Substitutions in a nanobody directed at a Methanobrevibacter protein

The target was a group II intron maturase-specific domain-containing protein from Methanobrevibacter.

Target sequence: MVMYADDFVIFDQSEKAINKVFDILEPYLTKRGLVLAEDKTRITHISEGFDFLGFNCRRYNDQVSRVKPSKNSIKRFVEKVKEICKSSNGSNIGVVINKLNPVIRGTANYWRHVVSKDIFSRMDSYLWWKVYKFLLRLHPNKSKTWIKNRYYPFYYDGKHYGNWIATDPKTGKILEKMAWTPIKRYIMIKHDFSPYDKDKEEYFENRRTTFCFYTR

Starting nanobody, with each chain numbered sequentially as shown: QVKLEESGGGSVQAGGSLRLSCAASGHISSDYEMGWFRQVPGKEREGVARILGDDMFIWYADSVRDRFTISQDNAKNTVYLQMNSLKLEDTAIYYCTLDEFDDDDDDFDSDVWGQGTQVTVSS

The two are predicted to dock like this:
């Protein structure tokens, strides 16, 4: 069983074994004046997966269990990016970079503990696209070549990136990449998951969720 | 739904060339990224090349830079991978991919993959 605040996950080999755990757990909770939220309690085979604390846990067709950022976690990041870009229309790229970089770092640091290589790459492409669209709106009468030459240097830190790195030409500040955050997957899966490490509890809208799954 | 159809794979001797093609069909209503991944059986897949923003950005993996060239047709629904100076290490299954960009899409696990085409480089 994995717990955070009022949320927990129970793992067992069968649905029958999980129902036995509920028979034990229900009297314990009742003595403390607690009840399970039935509409937020699920018994699920691990091949269907479940979401917990902004992550999706699932066994894939290759019989490997993986933890990834959940769809809702990704949605919240995308909505934050949209808000920043929309509210920054008419401002210079430096405003956008200064607002986006803390969100990029914070999200990447949270996701780096799970299977996130693919989602980092996809979010980096999405971020590139959003900033490019912002620059098109800022410069409606300039060519794509003019925008590329002004905002997208071919090199960064002595390394060839093509036109991947959006840069503020006034300050030299860049839009950071999630993929530059090193991935350390095993911290989040087992024993390091604790309420104290959850500085971003407001990221999770599904508090008081109970997940149970079986492996057979 | 968008469908991807790859072609152009096959066998070639080291130092040779191949050209892969990937045609996208179906409804594409937004901006999108197309690219190529490759996978050696038993290993993780790796990105090879990407193209997005109406050729604004073209990316290559370091292992293929200066040997491979990605391009699109004028209609922007077919992507090509010209592979020159092929090495034994380039032997893999090559997959075409397409990712649509949409501000209202919150499901970023719905990228489209082709069925893959085998490239074999022999000495």
């Amino acid at each position: 069983m994995v717990m955070y605040a009022d949320d927990f996950v129970i793992f067992d080999q069968s649905e029958k074994a999980i129902n036995k755990v509920f028979d034990i757990l229900e009297p314990y909770l009742t003595k403390r004046g607690l009840v399970l939220a039935e509409d937020k309690t699920r018994i699920t085979h691990i091949s269907e997966g479940f979401d917990f604390l902004g992550f999706n846990c699932r066994r894939y067709n290759d019989q490997v269990s993986r933890v990834k950022p959940s769809k809702n976690s990704i949605k919240r990041f995308v909505e934050k990016v949209k808000e920043i870009c929309k509210s920054s229309n008419g401002s210079n790229i430096g405003v956008v970079i200064n607002k986006l970089n803390p969100v990029i770092r914070g999200t990447a640091n949270y996701w780096r503990h799970v299977v996130s290589k693919d989602i980092f790459s996809r979010m980096d492409s999405y971020l590139w696209w959003k900033v490019y669209k912002f620059l098109l709106r800022l410069h409606p009468n300039k060519s794509k070549t003019w925008i590329k030459n002004r905002y997208y240097p071919f090199y960064y830190d002595g390394k060839h990136y093509g036109n991947w790195i959006a840069t503020d030409p006034k300050t030299g500040k860049i839009l950071e990449k999630m993929a530059w955050t090193p991935i350390k997957r095993y911290i989040m899966i087992k024993h390091d998951f604790s309420p104290y490490d959850k500085d971003k509890e407001e990221y999770f809208e599904n508090r008081r969720t109970t997940f149970c799954f079986y492996t057979r | 739904q968008v469908k991807l159809e790859e072609s152009g794979g096959g066998s070639v001797q080291a130092g040779g060339s191949l050209r892969l093609s990937c045609a996208a069909s179906g409804h594409i209503s937004s901006d999108y990224e197309m690219g190529w991944f490759r996978q050696v059986p038993g290993k993780e897949r790796e990105g090879v090349a990407r193209i997005l923003g109406d050729d604004m950005f073209i990316w290559y993996a370091d292992s293929v830079r200066d040997r491979f060239t990605i391009s699109q047709d004028n209609a922007k629904n077919t992507v090509y991978l010209q592979m020159n100076s092929l090495k034994l290490e380039d032997t893999a299954i090559y997959y075409c991919t397409l990712d649509e960009f949409d501000d209202d899409d919150d499901d970023f696990d719905s990228d489209v993959w082709g069925q893959g085409t085998q490239v074999t480089v022999s000495s």

All structures and binding effects described here were inferred by computation, and none was measured.

(1) The first mutant carried R50W+D107W. In the starting design, the first incumbent, binder R50 in CDR2 hydrogen-bonded to target S121 and S125, and binder D107 in CDR3 formed a salt bridge with target K71. With these substitutions, the predicted hold on the target loosened greatly. The mutant could not be placed reliably, so its contacts were unknown. Bulky rings may have suited these polar sites poorly, but neither substitution was isolated.

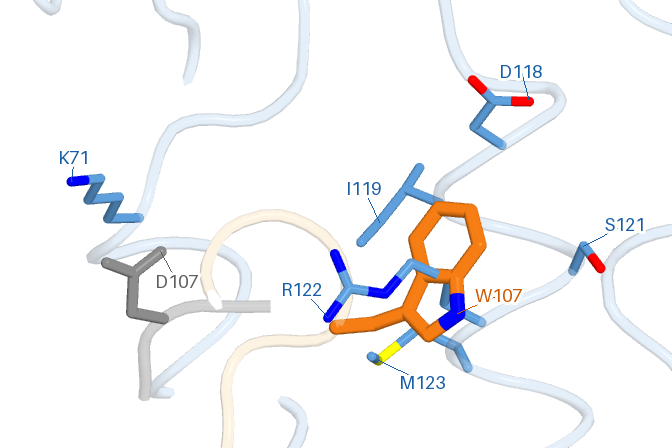
D107W near target K71 and R122, with the mutant laid onto the earlier pose, the old side chain gray, the new one orange and target residues blue. The close-ups each come from a single predicted structure, whose polar contacts are dashed; only those that persist from model to model count as bonds in the text.

(2) R50Y+F101Y+F108W replaced the same arginine and two CDR3 phenylalanines. Binder F101 lay against target S125, Y126 and W129, and binder F108 sat among target I74, V78, R122, M123 and Y126. The combination probably left the binder binding far less tightly, according to the prediction. Again no dependable pose emerged. The shared loss of R50 suggested a common cause, although a larger ring at 108 could also have interfered.

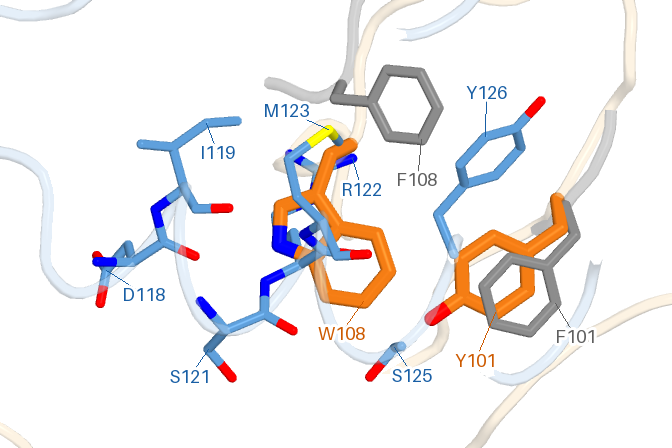
F108W and F101Y near target R122, M123, S125 and Y126, with the mutant laid onto the earlier pose.

(3) D106Y+F108L changed CDR3 alone. Binder D106 formed a salt bridge with target K75, while F108 occupied the largely hydrophobic patch around target I74 and M123. In summary, the prediction was a neutral change, and the incumbent stayed. L108 kept target I74, R122 and M123 but gave up V78 and Y126, which binder Y106 now covered. The tyrosine may thus have compensated for the smaller leucine.

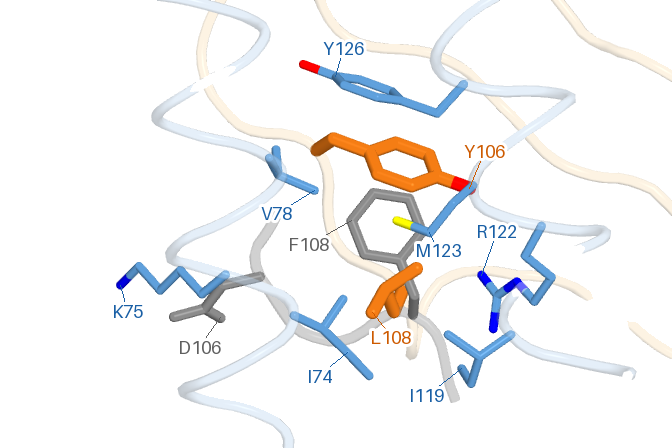
F108L and D106Y with target I74, K75, V78, M123 and Y126.

(4) D109Q neutralized a CDR3 residue that formed a salt bridge with target K71. This mutant was expected to bind more avidly than the incumbent, and it took its place. Q109 made no lasting contact, but the backbones of binder I58 and Y60 gained hydrogen bonds to those of target G162 and H160. Local contacts did not explain the gain, which may have been indirect.

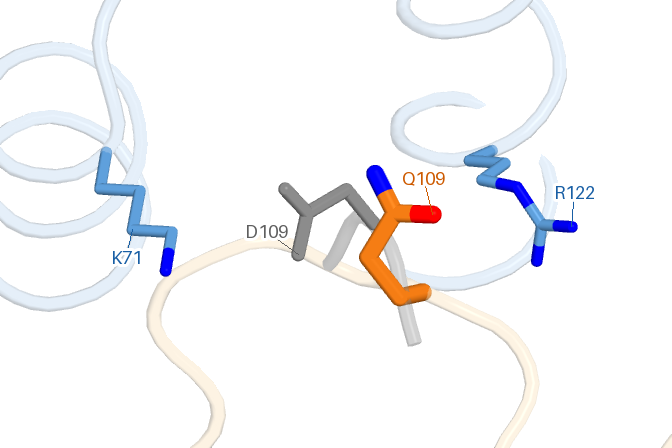
D109Q with target K71 and R122.

(5) D106Y was next made alone on the D109Q background, where binder D106 rested against target K75. Under this substitution, the computed affinity moved downward. Y106 touched target K75 and V78 and hydrogen-bonded to E79, but did not reach Y126 as it had in mutant 3. Binder W59, Y60 and D62 also lost contacts with target H160 and Y161, which perhaps outweighed the local gains.

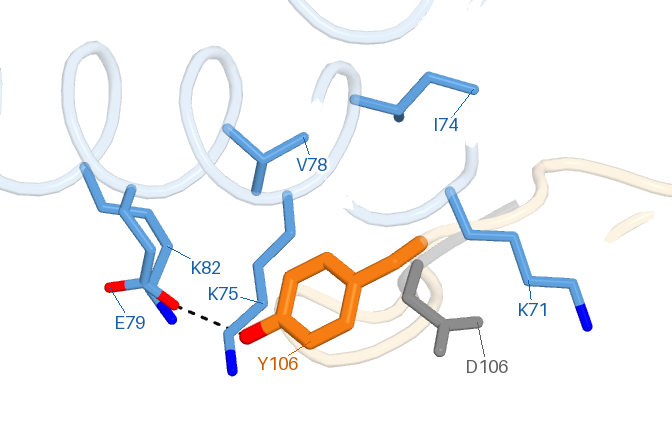
D106Y with target K75, V78 and E79.

(6) M56I+F57Y altered CDR2. Binder M56 contacted target W128, K148, Y152 and W164, sharing a backbone hydrogen bond with the last, and binder F57 lay against target D124, S125 and N163. With this pair, the modelled grip loosened. The binder shifted, placing I56 against target W128, Y132 and K144, and Y57 against W128 and W164. The backbone bond was gone, possibly because branched isoleucine fitted less readily than flexible methionine.

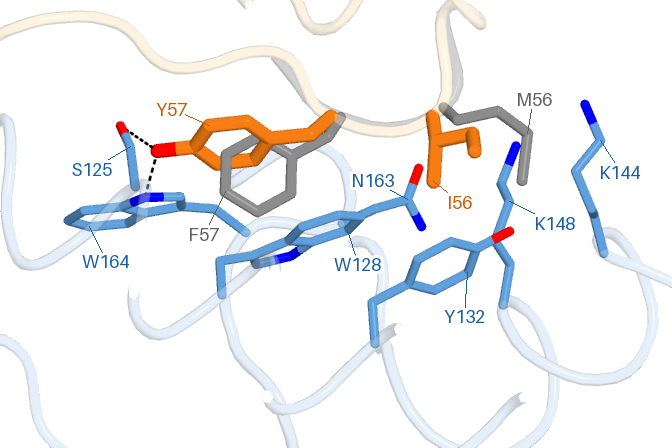
M56I and F57Y with target W128, Y132, K144 and W164, the old binder laid onto the new pose.

(7) D103Y replaced a CDR3 aspartate that formed a salt bridge with target K130, hydrogen-bonded to K82 and Y126, and touched W129. Judging by the model, it probably left the binder attached less tightly. The pose moved, and Y103 lay on target V78 and Y126 without any of those polar bonds. Aromatic packing apparently could not replace an acid beside these lysines.

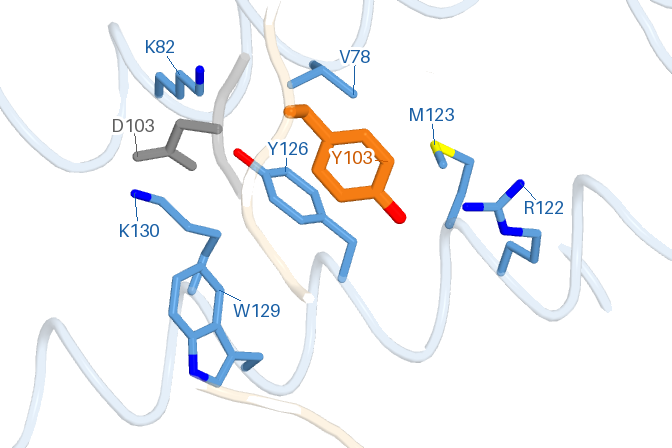
D103Y with target V78, K82, Y126 and K130.

(8) F57Y+F101Y+D106Y introduced three tyrosines. Binder F57 had touched target D124, S125 and N163; binder F101, target S125, Y126 and W129; and binder D106, target K75. In summary, the prediction was an improvement, and all three joined D109Q in the incumbent. In a shifted pose, Y57 met target S125, W128 and W164, Y101 kept the same partners, and Y106 covered V78 and Y126. Binder R50 gained a hydrogen bond to target S125, and binder L52 reached target W129. Each substitution had appeared earlier in a rejected mutant, so the benefit seemed to depend on the combination and its pose.

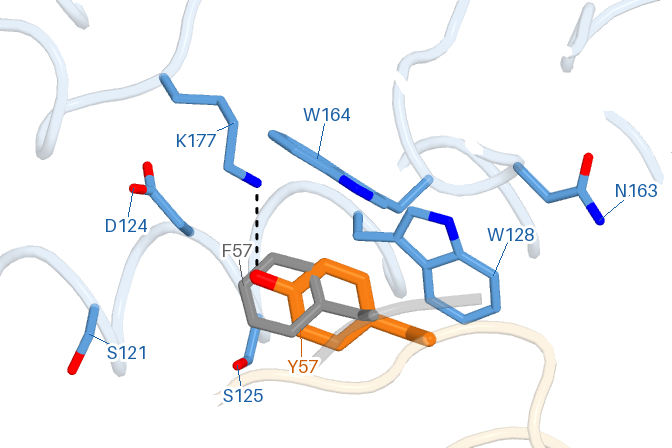
F57Y with target D124, S125, W128, N163 and W164.

(9) D54N+D111L removed two acids. Binder D54 in CDR2 only grazed target K144, whereas D111 in CDR3 formed a salt bridge with target R122. The mutant was predicted to bind more avidly than the incumbent, and both substitutions were carried forward. N54 had no persistent partner, L111 leaned on target R122, and the backbone of binder G47 gained a hydrogen bond to target D118. Leucine may have suited the arginine's aliphatic stem while binder D99 paired with its charge, though a contribution from D54N could not be excluded.

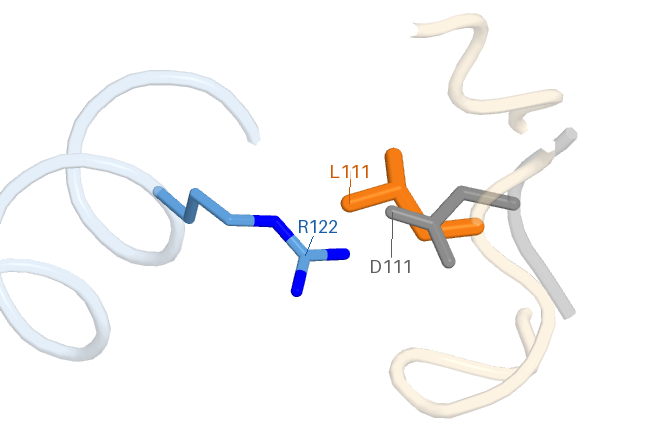
D111L with target R122.

(10) Y101I+D103Q+F108E changed three CDR3 contacts. Binder Y101 lay on target Y126 and W129, D103 by now paired with target K130 and R137, and F108 sat among target I74, I119, R122 and M123. Under these substitutions, predicted affinity fell steeply. I101 retained only W129, and neither Q103 nor E108 held a stable contact. Lost salt bridges and a charge introduced at a hydrophobic patch were both plausible causes.

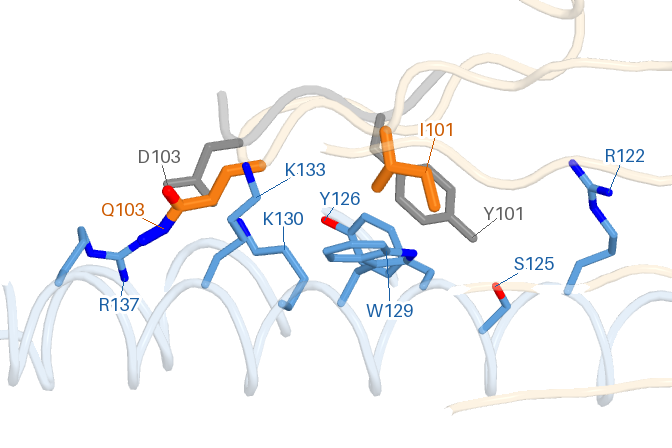
D103Q and Y101I with target Y126, W129, K130 and R137.

(11) Y106E+L111D put acids where binder Y106 covered target V78 and Y126 and binder L111 touched target R122. With them, the computed hold on the target became much looser. D111 recovered its salt bridge to R122, but E106 lost the tyrosine's packing and sat near the like charge of target E79. Since earlier incumbents had carried D111, position 106 seemed the likelier source of so large a drop.

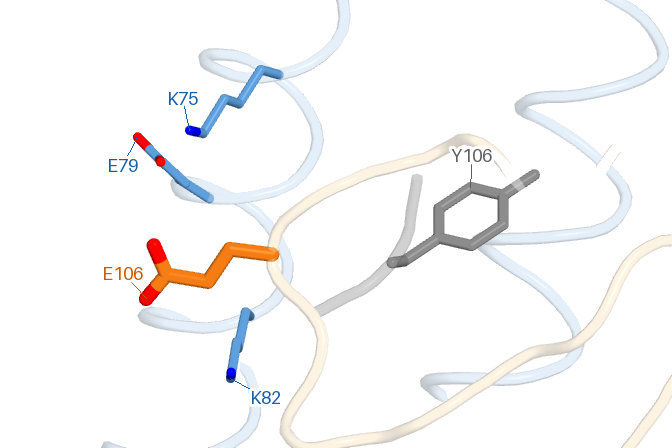
Y106E with target K75, E79 and K82, the old binder laid onto the new pose.

(12) In R50Y+L52F+F108L, the outgoing arginine hydrogen-bonded to target S121 and S125, the CDR2 leucine touched target W128 and W129, and the phenylalanine filled the patch around target M123. By prediction, these changes probably left binding far weaker. No trustworthy pose was obtained. F108L had been tolerated in mutant 3, and every mutant lacking R50 had lost its pose, so suspicion fell on R50Y, although L52F might also have crowded the tryptophans.

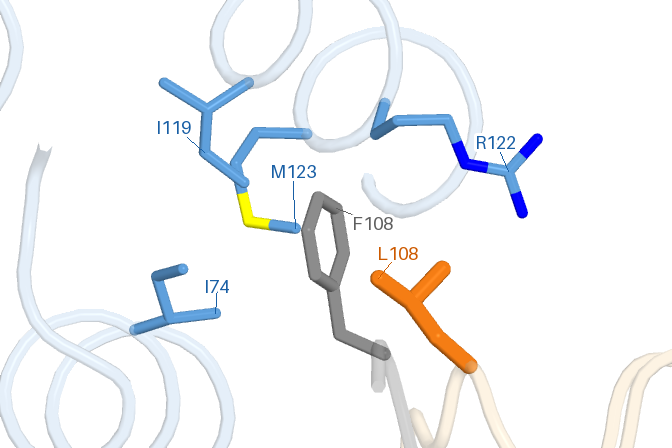
F108L with target I74, I119, R122 and M123.

(13) D99G removed a CDR3 side chain that formed a salt bridge with target R122. In summary, the computed result was a setback. G99 made no steady contact, and binder E33, F37 and E44 lost contacts with target S125, D118 and R66, respectively. The missing charge pair was the simplest explanation, though glycine may also have made the loop more mobile.

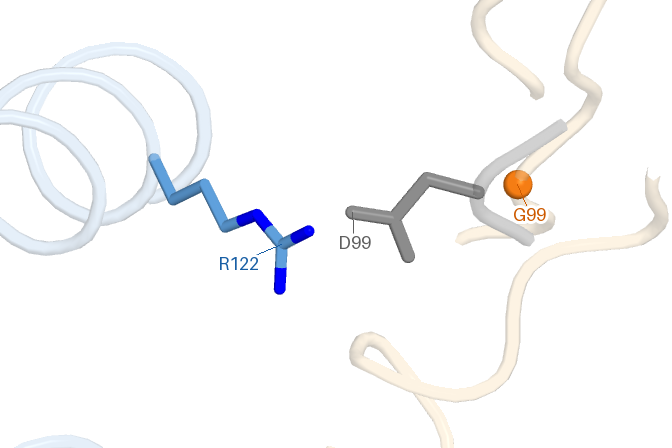
D99G with target R122.

(14) Y57D replaced the CDR2 ring that lay against target S125 and W128. This binder was expected to bind less avidly than the incumbent. D57 still touched W128 and gained a salt bridge with target K177, but binder G47 lost its hydrogen bond to target D118, and binder R50 its bond to the backbone of target S121. The new ion pair was apparently worth less than the aromatic ring and the seating that came with it.

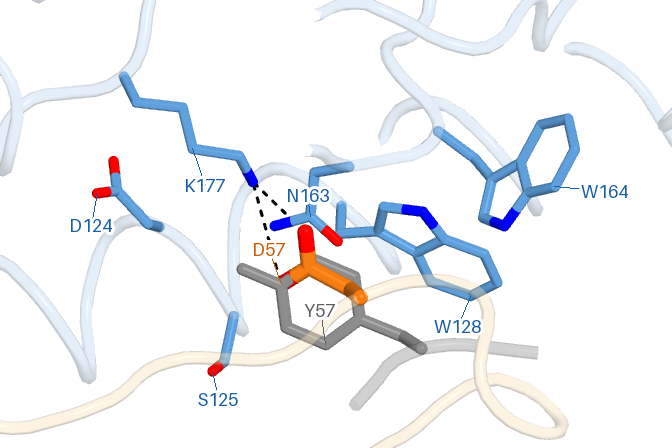
Y57D with target S125, W128 and K177.

(15) D31Q+Y57N+D103S involved all three CDRs. Binder D31 in CDR1 hydrogen-bonded to target W129 and paired with K133, Y57 lay on target S125 and W128, and D103 paired with target K130 and R137. Under this combination, modelled affinity moved sharply downward. Q31 touched W129 and K133 without the polar bonds, N57 touched W128 and hydrogen-bonded to target K177, and S103 merely brushed K133. Losing the salt bridges along this basic stretch of helix probably compounded the loss of the ring.

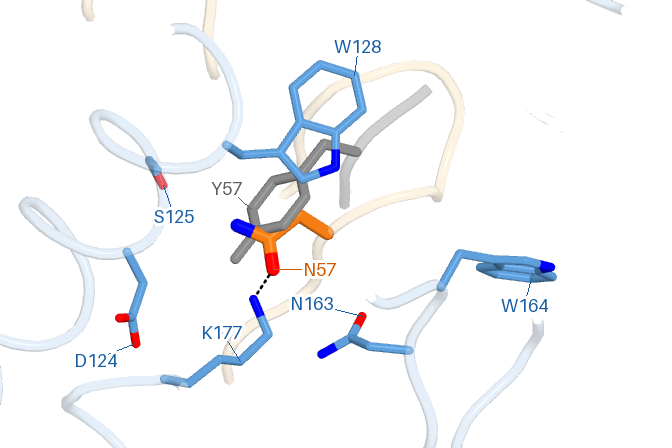
Y57N with target S125, W128 and K177.

(16) D31V+M56Y+D99N replaced the acids paired with target K133 and R122, together with binder M56, which contacted target W128, Y132 and W164. With these substitutions, the predicted hold slackened greatly. V31 kept only its packing against W129, Y56 touched W128 and W164 but not Y132, and N99 had no lasting partner. The lost charge pairs offered an explanation consistent with mutants 13 and 15, but the individual effects were not separable.

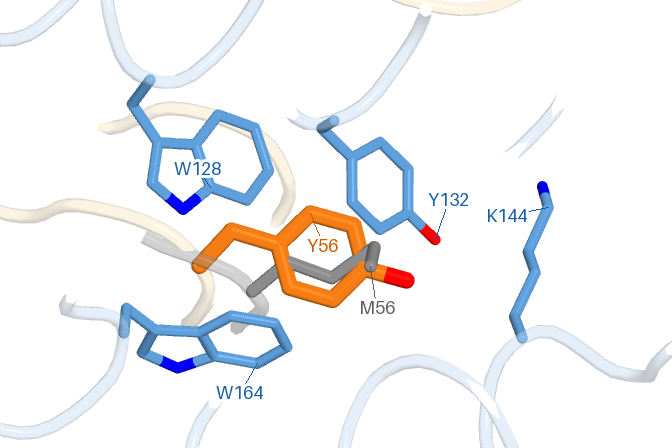
M56Y with target W128, Y132 and W164.

The best design overall was mutant 9, which carried D54N+F57Y+F101Y+D106Y+D109Q+D111L. It was predicted to bind far better than the starting design, and its interface was modelled with confidence.

Final sequence: QVKLEESGGGSVQAGGSLRLSCAASGHISSDYEMGWFRQVPGKEREGVARILGNDMYIWYADSVRDRFTISQDNAKNTVYLQMNSLKLEDTAIYYCTLDEYDDDDYDFQSLVWGQGTQVTVSS

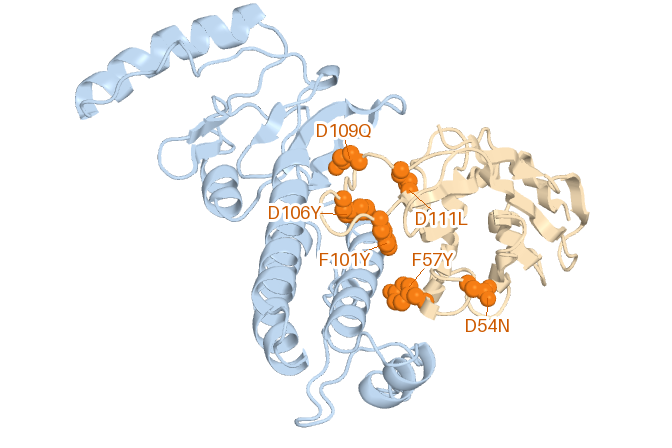
The whole final complex, with the target pale blue, the binder pale orange and side chains that differ from the start shown as orange spheres.

The predictions favored a binder that matched both the charges and the hydrophobic surfaces of the target's helical face. Aspartates at binder 31, 99 and 103 paired with target K133, R122 and K130/R137, respectively, with single substitutions supporting the last two. Binder R50 hydrogen-bonded to target S121 and S125 and appeared important, although it was never changed alone.

For packing, the predictions favored binder L52, M56 and an aromatic residue at 57 around target W128, and a ring at 101 against target Y126 and W129. A hydrophobic residue at 108 suited target I74 and M123, with phenylalanine retained and leucine tolerated in one context. Tyrosine at 106 was favored only alongside Y57 and Y101, where it covered target V78 and Y126. Not every salt bridge was worth keeping: glutamine was preferred to aspartate at 109, as was leucine at 111 when paired with N54.

The changes to avoid, on these predictions, were removing the acid at 99 or 103 and trading the ring at 57 for a small polar side chain. Evidence from combined substitutions also argued against an aromatic residue at 50, loss of the acid at 31, replacement of M56, and glutamate at 106 or 108.